# Refining a nanobody against a nucleotidyltransferase domain

The target is a nucleotidyltransferase domain-containing protein from Thermodesulfobacteriaceae, and the sequence shown may be only one domain of it. Enzymes of this broad family transfer nucleotide groups onto other molecules. The binder is a nanobody, a single antibody domain that makes contact mainly through three loops, CDR1 to CDR3. Structures and binding outcomes alike were computed by a model; nothing here was measured in a laboratory.

Target sequence: MPVKTGLAEKRKIYLKKNLEKLLPRFEKLNPEKVILFGSLAKGNIHKESDIDLIIIVKDIPSKFLQRLEKVYNILDPDFSVDILVYTPEEIEKMKEKNPFIKKALEEGIVLYERKS

Starting nanobody: QVQLVESGGGLVQPGGSLRLSCAASGFTFRLYMFNWYRQVPGQGLEWVTSIYNHHMTMYADSVKGRFTVSRDNPKSTVSLQMNSLKPEDTGVYYCMAMSPSPDGDEHWGQGTQVTVSS

Predicted complex (target, then binder):
């Protein structure tokens, strides 16, 4: 009997390939940290899974939608990616008050971290 | 005026299902993340699930696999499908809207009672 294959495995390969395209672009944002979370980070991929990122960066616009626009313009992805952007101070507040963010940080994978 | 109105609660036997709804008005719905919390009598609020406007979802371990949260941006509603209900799911369920901005406001509904009992 042949090995079972499906849309979830194809989706996983697709998402990992696209994530590799983003990795060299993160430095353009000058971020403190980039965290992958959600189904790709947990390895529980289905056909509707996306790349989910939390990006922590010091110098960003105060308006939340304006910061998203700036980040999307710099990363310039040609595929679907969901992004949340916070400053270091903001992410500390959010993980205390927002259970979604707390869980995402606990389960996430650090893709990039400033060393010094 | 910001309003969140929960509905769909009721009495159900163990193993049954309920679908809660949260109707939102008075703010730009698509820009907010939504949470479901529940309060068990004599205890504090327990986070149940969250959904962001890109269908990003998170669940408390106690409900994972049994509950499904969804949102309908054109209708400005959030739904919670609760399957395989247990007596410990009994409580008042609250919808909460939160701006993804850390300085943004929180908005709470009035709650809807869910009772799981024989």

Residues are numbered sequentially along each chain, not by an antibody scheme.

## The site

The target offered a nonpolar patch that included Phe37, Phe64, Leu84 and Phe100. Around it lay charged residues: Lys42, Lys103 and Glu107 on one side, and Glu48, Asp50, Asp52 and Asp82 on another. In the starting nanobody, CDR2 covered much of the patch, CDR3 reached Phe64 and Tyr86, and the framework residue Trp47 rested on the target's Pro99 and Lys103.

Each variant below was built on the best design so far, and compared with it.

## M33L/M58Y/P100M

In CDR1, the binder's Met33 only grazed the target's Asn98. In CDR2, Met58 packed against Phe37, Phe100, Lys103 and Ala104. In CDR3, Pro100 touched Phe64, and its backbone hydrogen-bonded to Tyr86.

Against the target, M33L/M58Y/P100M made for a better binder, by prediction, and all three swaps were carried forward. Tyr58 kept Phe100, Lys103 and Ala104, added Lys42 and Glu107, and its side chain hydrogen-bonded to the backbone of Gly38. Met100 reached Leu84, Phe100 and Ile101 as well as Phe64, while Leu33 met Phe100. The broader nonpolar contact probably helped, though the three swaps were not separated.

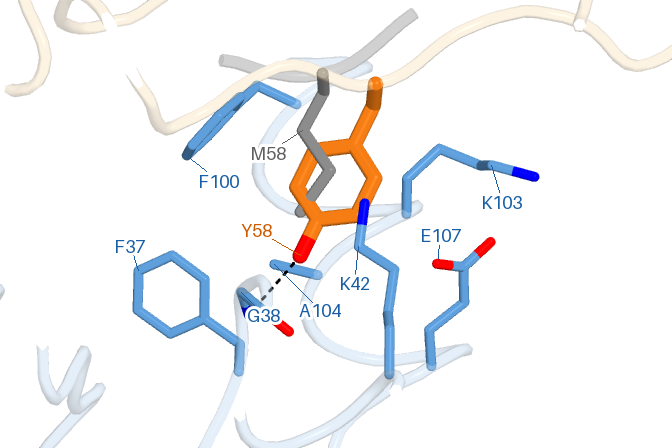
M58Y in close-up, with the old side chain gray, the new one orange and the target's residues, including Gly38, Phe100 and Lys103, in blue. Throughout, dashed lines are the polar contacts of just the one model drawn; a bond that most other predictions lack is treated as absent in the text.

## Y52V/Y58F/M100I

The binder's Tyr52, in CDR2, packed on the target's Leu84 and Phe100. Tyr58 and Met100 held the contacts just described.

Benchmarked against the best design so far, the Y52V/Y58F/M100I variant ranked far lower for predicted binding, and was set aside. The model gave no reliable placement for the altered side chains, so there were no new contacts from which to draw a reason.

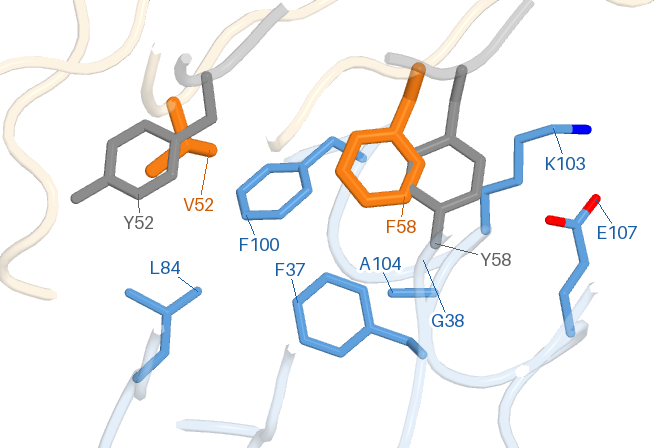
Y58F and Y52V in close-up, with the target's Gly38, Leu84, Phe100 and Lys103 among the residues drawn.

## F34M/M56V

Phe34, in CDR1, had no lasting contact with the target. Met56, in CDR2, packed on the target's Phe37, Asp52, Asp82 and Phe100.

Predicted binding to the target was enhanced by F34M/M56V, and both swaps joined the best design so far. Val56 stayed against Phe37 and Phe100 and added Gly38, but left the two aspartates. Nearby, the binder's Asn53 gained a hydrogen bond to Asp82. In CDR3, Met100 lost Phe64 and Asp103 lost its salt bridge with Lys93. A compact nonpolar side chain may suit the space beside the two phenylalanines; Met34 still touched nothing, so its share is unknown.

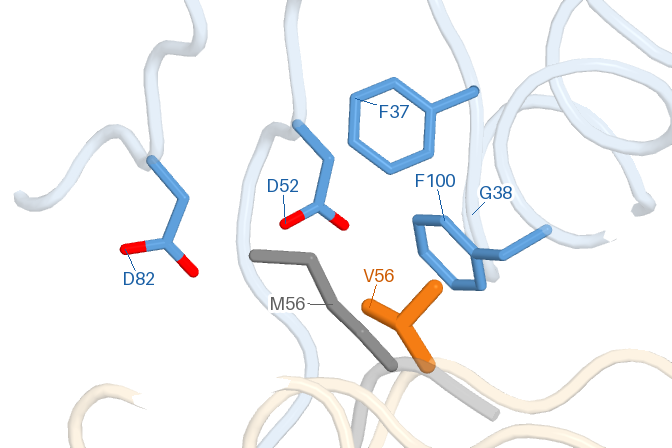
M56V in close-up, with the target's Phe37, Gly38, Asp52, Asp82 and Phe100.

## H54N/H55N/Y58L

All three positions lie in CDR2. His54 packed on the target's Glu48; His55 packed on Ser49 and hydrogen-bonded to Asp52; Tyr58 spanned Lys42, Phe100, Lys103, Ala104 and Glu107, with its hydrogen bond to Gly38.

Placed in the best design so far, H54N/H55N/Y58L shifted predicted binding strongly in the unfavorable direction, and was not kept. Leu58 retained only Phe100 and Lys103. Asn55 found hydrogen bonds to His46 and to the backbone of Glu48, but Asn54 touched nothing steadily. The binder's Trp47 and Asp61 also lost contact with Lys103, and Thr57 lost its backbone hydrogen bond to Lys42. Part of the cost may have come from replacing a broad aromatic ring with a smaller side chain.

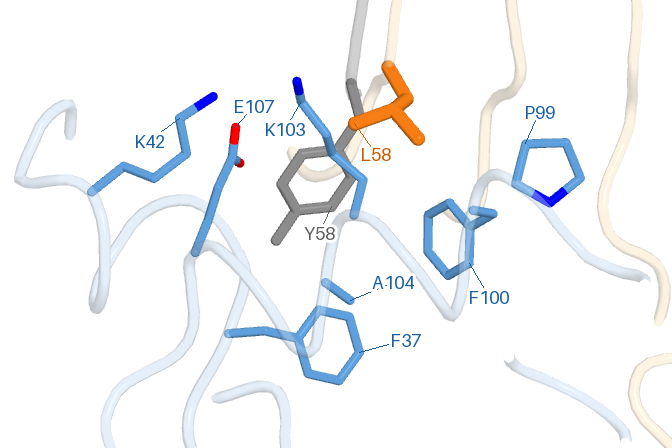
Y58L in close-up, with the target's Lys42, Phe100, Lys103, Ala104 and Glu107 among the residues drawn.

## H55F/V56L/T57G

His55 still met the target's Ser49 and Asp52, Val56 packed on Phe37, Gly38 and Phe100, and Thr57 made its backbone hydrogen bond to Lys42.

Against the target, H55F/V56L/T57G made for a worse binder in the model's estimate, so the earlier residues stayed. Phe55 moved onto His46 and Glu48, Leu56 kept only Gly38, and Gly57 preserved the backbone bond. The lost nonpolar packing at position 56 is a likely contributor.

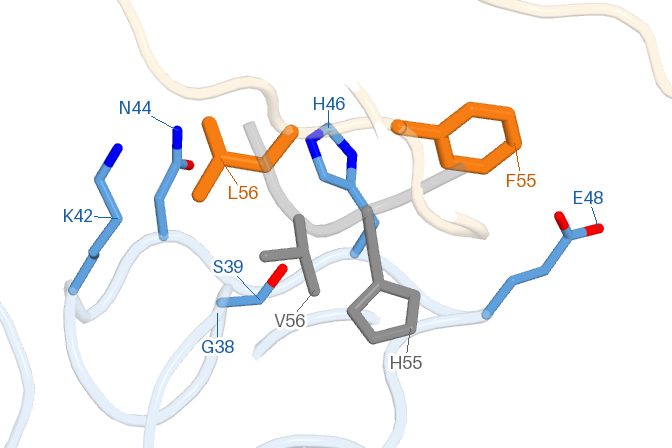
V56L and H55F in close-up, the old binder laid onto the new pose, with the target's Gly38, Lys42, His46 and Glu48 among the residues drawn.

## Y58F/M100Y

Tyr58 combined wide packing with its hydrogen bond to the target's Gly38. Met100 packed on Leu84, Phe100 and Ile101, and its backbone bonded to Tyr86.

Benchmarked against the best design so far, the Y58F/M100Y variant ranked lower for predicted binding, and neither swap was adopted. Phe58 kept all the packing but lost the hydrogen bond. Tyr100 kept Leu84 and the backbone bond, and exchanged Phe100 and Ile101 for Phe64. The binder's Val56 also lost Phe100. Reduced nonpolar contact around Phe100 may explain the drop, despite small gains elsewhere in CDR2.

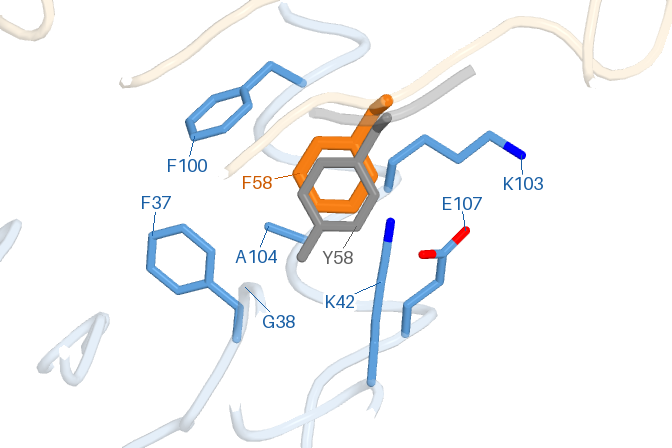
Y58F in close-up, with the target's Gly38, Lys42, Phe100, Lys103 and Glu107 among the residues drawn.

## H54Y/Y58I/M100L

Here the residues replaced were His54, on the target's Glu48; Tyr58, with its wide span; and Met100, on Leu84, Phe100 and Ile101.

Predicted binding was greatly diminished by H54Y/Y58I/M100L, and the best design so far stood. Tyr54 still packed on Glu48, and Leu100 reproduced every contact of Met100. Ile58, however, kept only Phe100 and Lys103, and the binder's Trp47 lost Lys103. The missing ring at position 58 is the most visible candidate, though the swaps were made together.

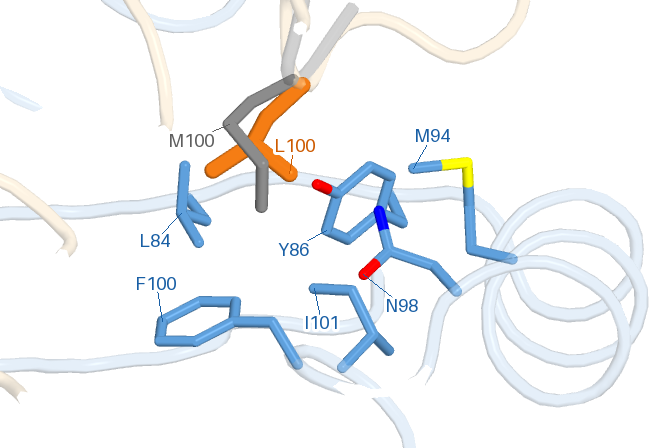
M100L in close-up, with the target's Leu84, Tyr86, Phe100 and Ile101 among the residues drawn.

## T57L/Y59E/S101E

Thr57 gave the target's Lys42 a backbone hydrogen bond, Tyr59 skimmed Lys103, and Ser101, in CDR3, packed on Phe64.

Placed in the best design so far, T57L/Y59E/S101E left predicted binding about where it was, and was not carried forward. All three positions kept the same contacts. That would fit side chains that matter little here, although opposing effects could also have cancelled.

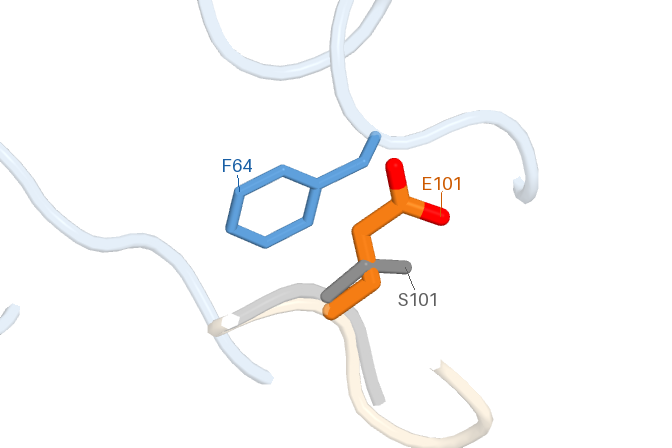
S101E in close-up, with the target's Phe64.

## H55F/V56D/S101H

His55 touched the target's Ser49 and Asp52, Val56 sat on Phe37, Gly38 and Phe100, and Ser101 packed on Phe64.

Against the target, H55F/V56D/S101H made for a worse binder, again by prediction, and was dropped. Phe55 packed on His46, Glu48 and Ser49, and His101 stayed on Phe64. Asp56 lost both phenylalanines and, although it hydrogen-bonded to the backbone of Ser39, came close to the target's Asp52. Repulsion between these like charges probably contributed. New hydrogen bonds from the binder's Asn35, Tyr37 and Ser50 to Asn98 did not make up the difference.

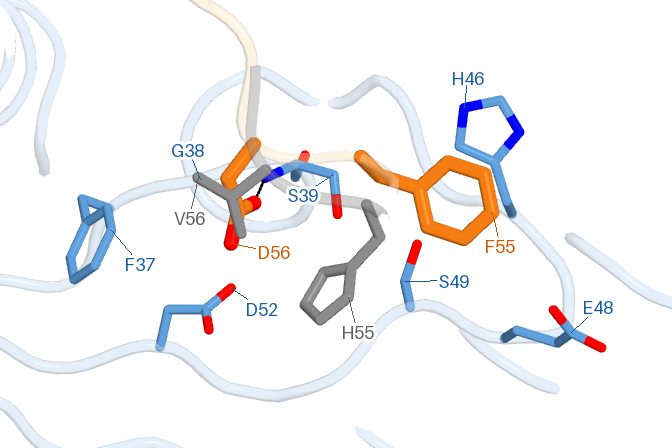
V56D and H55F in close-up, with the target's Phe37, Ser39, Glu48 and Asp52 among the residues drawn.

## N53R/H55G/Y58F

Asn53 hydrogen-bonded to the target's Asp82, His55 to Asp52, and Tyr58 to the backbone of Gly38.

Benchmarked against the best design so far, the N53R/H55G/Y58F variant ranked about equally for predicted binding, and the existing residues were retained. Arg53 only brushed Asp82, Gly55 had no steady contact, and Phe58 kept its full packing without the hydrogen bond. Perhaps the ring at position 58 counts for more than its hydroxyl, unless gains and losses offset one another.

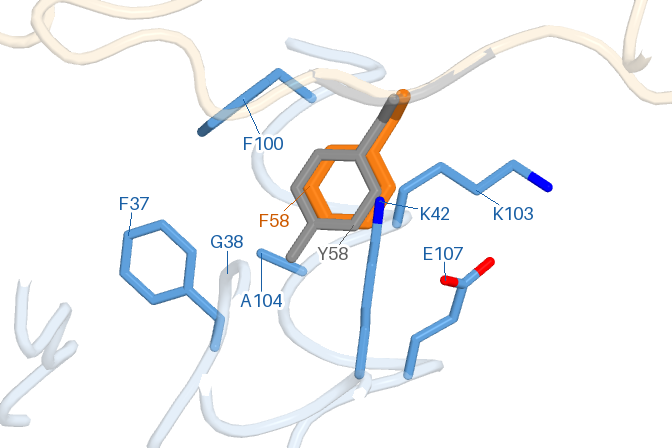
Y58F in close-up, with the target's Phe37, Gly38, Phe100, Lys103 and Ala104 among the residues drawn.

## Y52L/H55K/Y58M

Tyr52 packed on the target's Leu84 and Phe100, His55 met Ser49 and Asp52, and Tyr58 covered the surface from Lys42 to Glu107.

Predicted binding was diminished by Y52L/H55K/Y58M, which was left out. Leu52 lost Leu84, and Met58 lost Gly38, Lys42 and Glu107. Lys55 formed a salt bridge with Asp50, a sound pairing of opposite charges, but it evidently did not compensate. Losing two aromatic rings is a plausible reason.

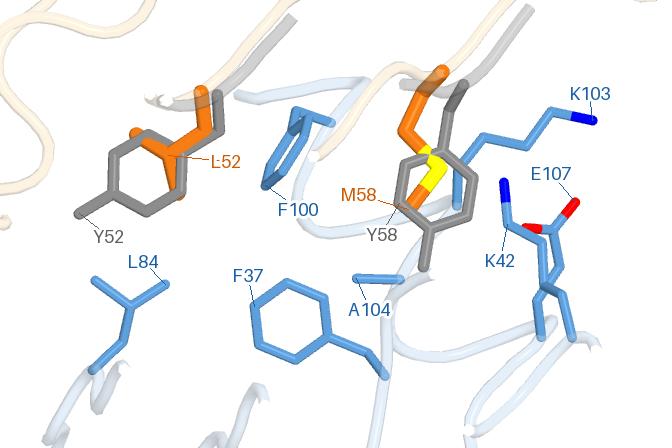
Y58M and Y52L in close-up, with the target's Lys42, Leu84, Phe100 and Glu107 among the residues drawn.

## Y58R/M100L

This pair replaced Tyr58, with its broad contact, and Met100, which packed on the target's Leu84, Phe100 and Ile101.

Placed in the best design so far, Y58R/M100L shifted predicted binding unfavorably, and was rejected. Arg58 hardly met Lys103, and Leu100 lost Ile101. The binder's Trp47 lost Pro99 and Lys103, and Ser50 lost Phe100. A positive side chain is probably a poor match for a spot flanked by the target's Lys42 and Lys103.

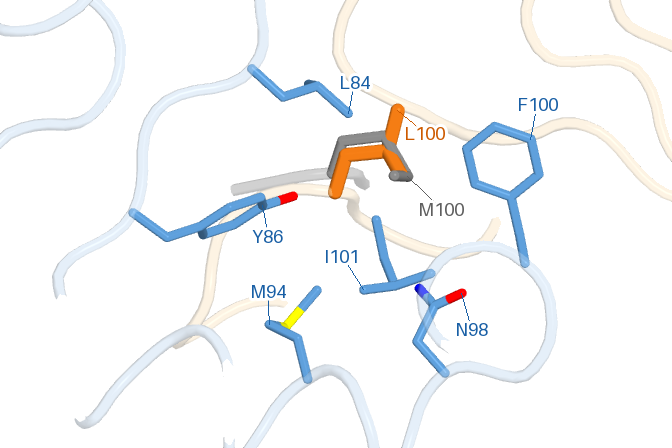
M100L in close-up, with the target's Leu84, Met94, Phe100 and Ile101 among the residues drawn.

## T57I/Y58L

Thr57 held its backbone hydrogen bond to the target's Lys42, beside Tyr58 and its wide packing.

Against the target, T57I/Y58L made for a far worse binder, the model predicted, and the best design so far was unchanged. Ile57 lost the backbone bond, and Leu58 kept Phe100, Lys103 and Ala104 but not Gly38, Lys42 or Glu107. The smaller, non-aromatic side chain at position 58 may again have been costly, alongside the lost bond.

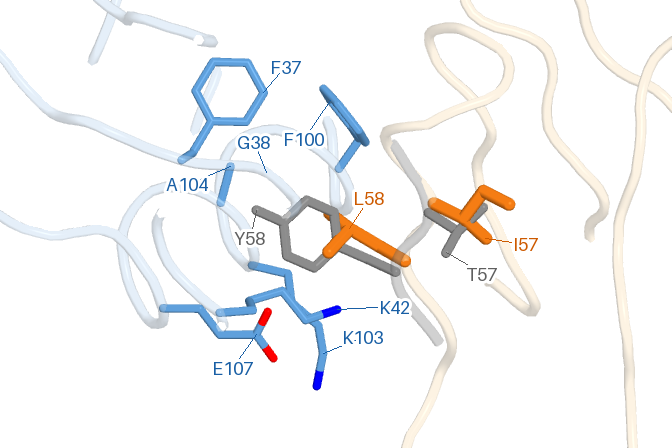
Y58L and T57I in close-up, with the target's Gly38, Lys42, Phe100 and Glu107 among the residues drawn.

## L33M/H54R

Leu33 packed on the target's Phe100, and His54 on Glu48.

Benchmarked against the best design so far, the L33M/H54R variant ranked lower for predicted binding, and was passed over. Met33 still packed on Phe100, Arg54 formed a salt bridge with Glu48, and the binder's His55 also reached Glu48. These contacts look no poorer than before, so they do not explain the result.

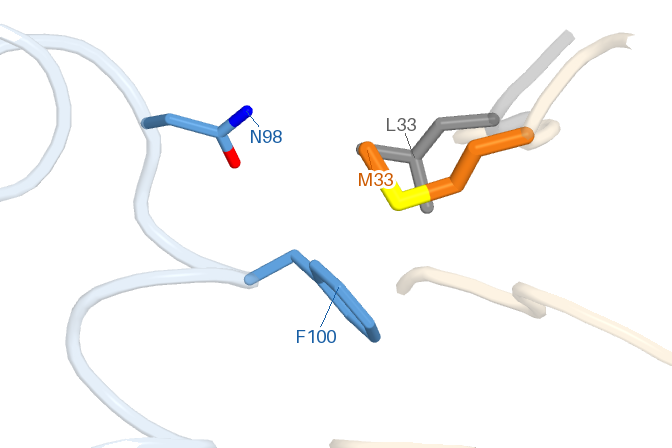
L33M in close-up, with the target's Asn98 and Phe100.

## L33A/Y52F/S101D

Leu33 lay on the target's Phe100, Tyr52 on Leu84 and Phe100, and Ser101 on Phe64.

Predicted binding was enhanced by L33A/Y52F/S101D, and all three swaps were carried forward. Each new residue kept its predecessor's contacts. Elsewhere in the binder, His55 reached Asp50, the backbone of Ser99 bonded to Asn98, and Pro102 packed on Met94, while Asp61 lost its salt bridge with Lys103. These added contacts may have helped, but no single swap can be credited.

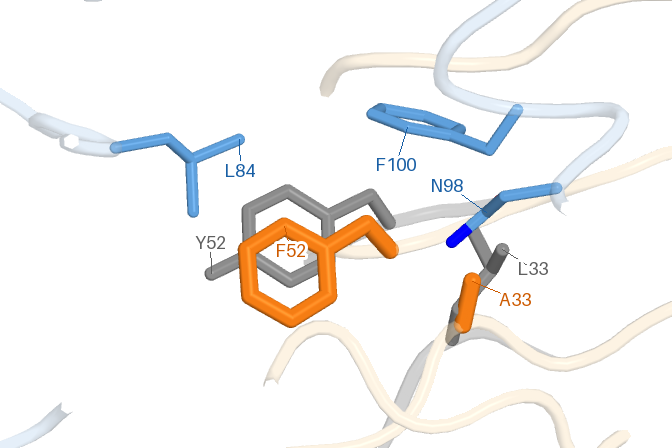
Y52F and L33A in close-up, with the target's Leu84, Asn98 and Phe100.

## N35K/N53Y/H55F

Asn35, in CDR1, lightly touched the target's Pro99 and Phe100. Asn53 hydrogen-bonded to Asp52 and Asp82. His55 bonded to Asp52 through its side chain and to Ser39 through its backbone, and packed on Ser49 and Asp50.

Placed in the best design so far, N35K/N53Y/H55F shifted predicted binding sharply for the worse, and was discarded. The model could not settle the new side chains with any certainty, which leaves the cause open.

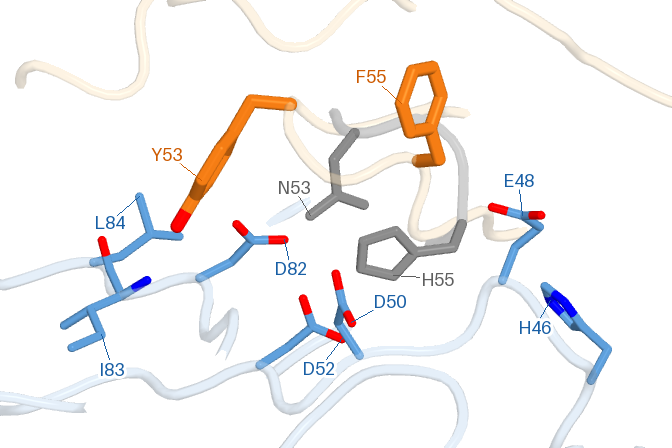
H55F and N53Y in close-up, the variant laid onto the earlier design's pose, with the target's Glu48, Asp50, Asp52 and Asp82 among the residues drawn.

## F52D/Y58W/D103G

Phe52 packed on the target's Leu84 and Phe100, Tyr58 on Phe100, Lys103, Ala104 and Glu107, and Asp103, in CDR3, just reached Lys93.

Against the target, F52D/Y58W/D103G made for a far worse binder, according to the model, and was not kept. Trp58 packed widely and added Lys42, but Asp52 lost Leu84 and Gly103 touched nothing. The binder's Ala33 lost Phe100, and Asn53 and His55 lost hydrogen bonds to Asp82 and Ser39. A charged side chain in place of an aromatic one on this nonpolar patch is a likely cause.

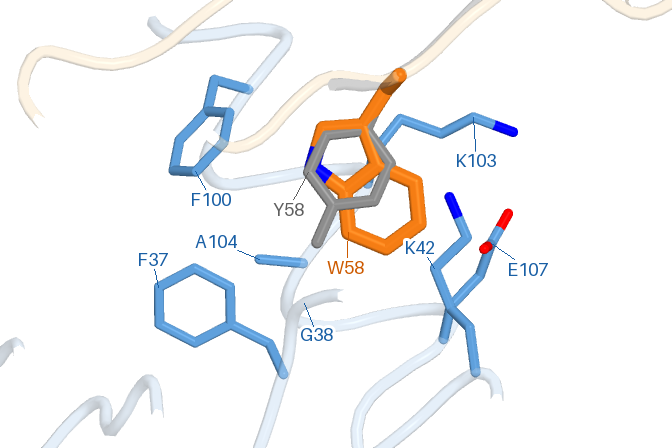
Y58W in close-up, with the target's Lys42, Phe100, Lys103, Ala104 and Glu107 among the residues drawn.

## The final design

The best design overall was the one reached with L33A/Y52F/S101D. Relative to the starting nanobody it carried M33A/F34M/Y52F/M56V/M58Y/P100M/S101D, and it was predicted to bind far better.

Final nanobody: QVQLVESGGGLVQPGGSLRLSCAASGFTFRLYAMNWYRQVPGQGLEWVTSIFNHHVTYYADSVKGRFTVSRDNPKSTVSLQMNSLKPEDTGVYYCMAMSMDPDGDEHWGQGTQVTVSS

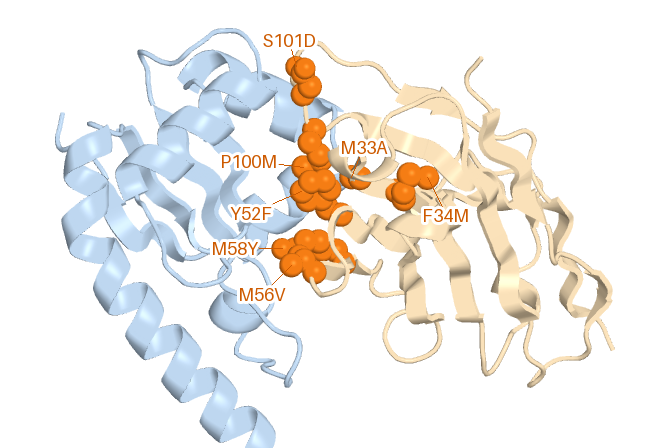
The whole final complex, with the target pale blue, the binder pale orange and the side chains that differ from the start shown as orange spheres.

## What this target wants from a binder

The predictions favor a nonpolar, largely aromatic CDR2 surface centered on the target's Phe100. Position 58 gave the most consistent signal: every variant that put Leu, Ile, Met or Arg in place of Tyr there fared worse, always alongside other swaps. Phe preserved the packing, and one variant containing it held level. Trp packed widely too, but was tried only beside F52D and D103G, so it remains unjudged. Position 52 favored Phe or Tyr, while variants with Val, Leu or Asp there fell.

Position 56 favored compact Val against Phe37 and Phe100; the variants with Leu or Asp lost both contacts. In CDR3, Met100 suited the nonpolar ground formed by Leu84, Phe100 and Ile101, though its alternatives were never tested alone. Position 33 accepted a small Ala, and position 101 accepted acidic side chains beside Phe64.

Near the target's acidic residues, Asn53 and His55 offered suitable polar contacts. Neither seems indispensable, since N53R/H55G/Y58F held level, but every variant with Phe at position 55 ranked lower. The backbone bond from position 57 to Lys42 appears worth keeping, whatever the side chain.

What to avoid, on these predictions, is a positive charge at position 58 near Lys42 and Lys103, a negative one at position 56 near Asp52, and the loss of aromatic rings over Phe100. A new salt bridge was no guarantee either: the variants with Lys55 and Arg54 each gained one and still ranked lower.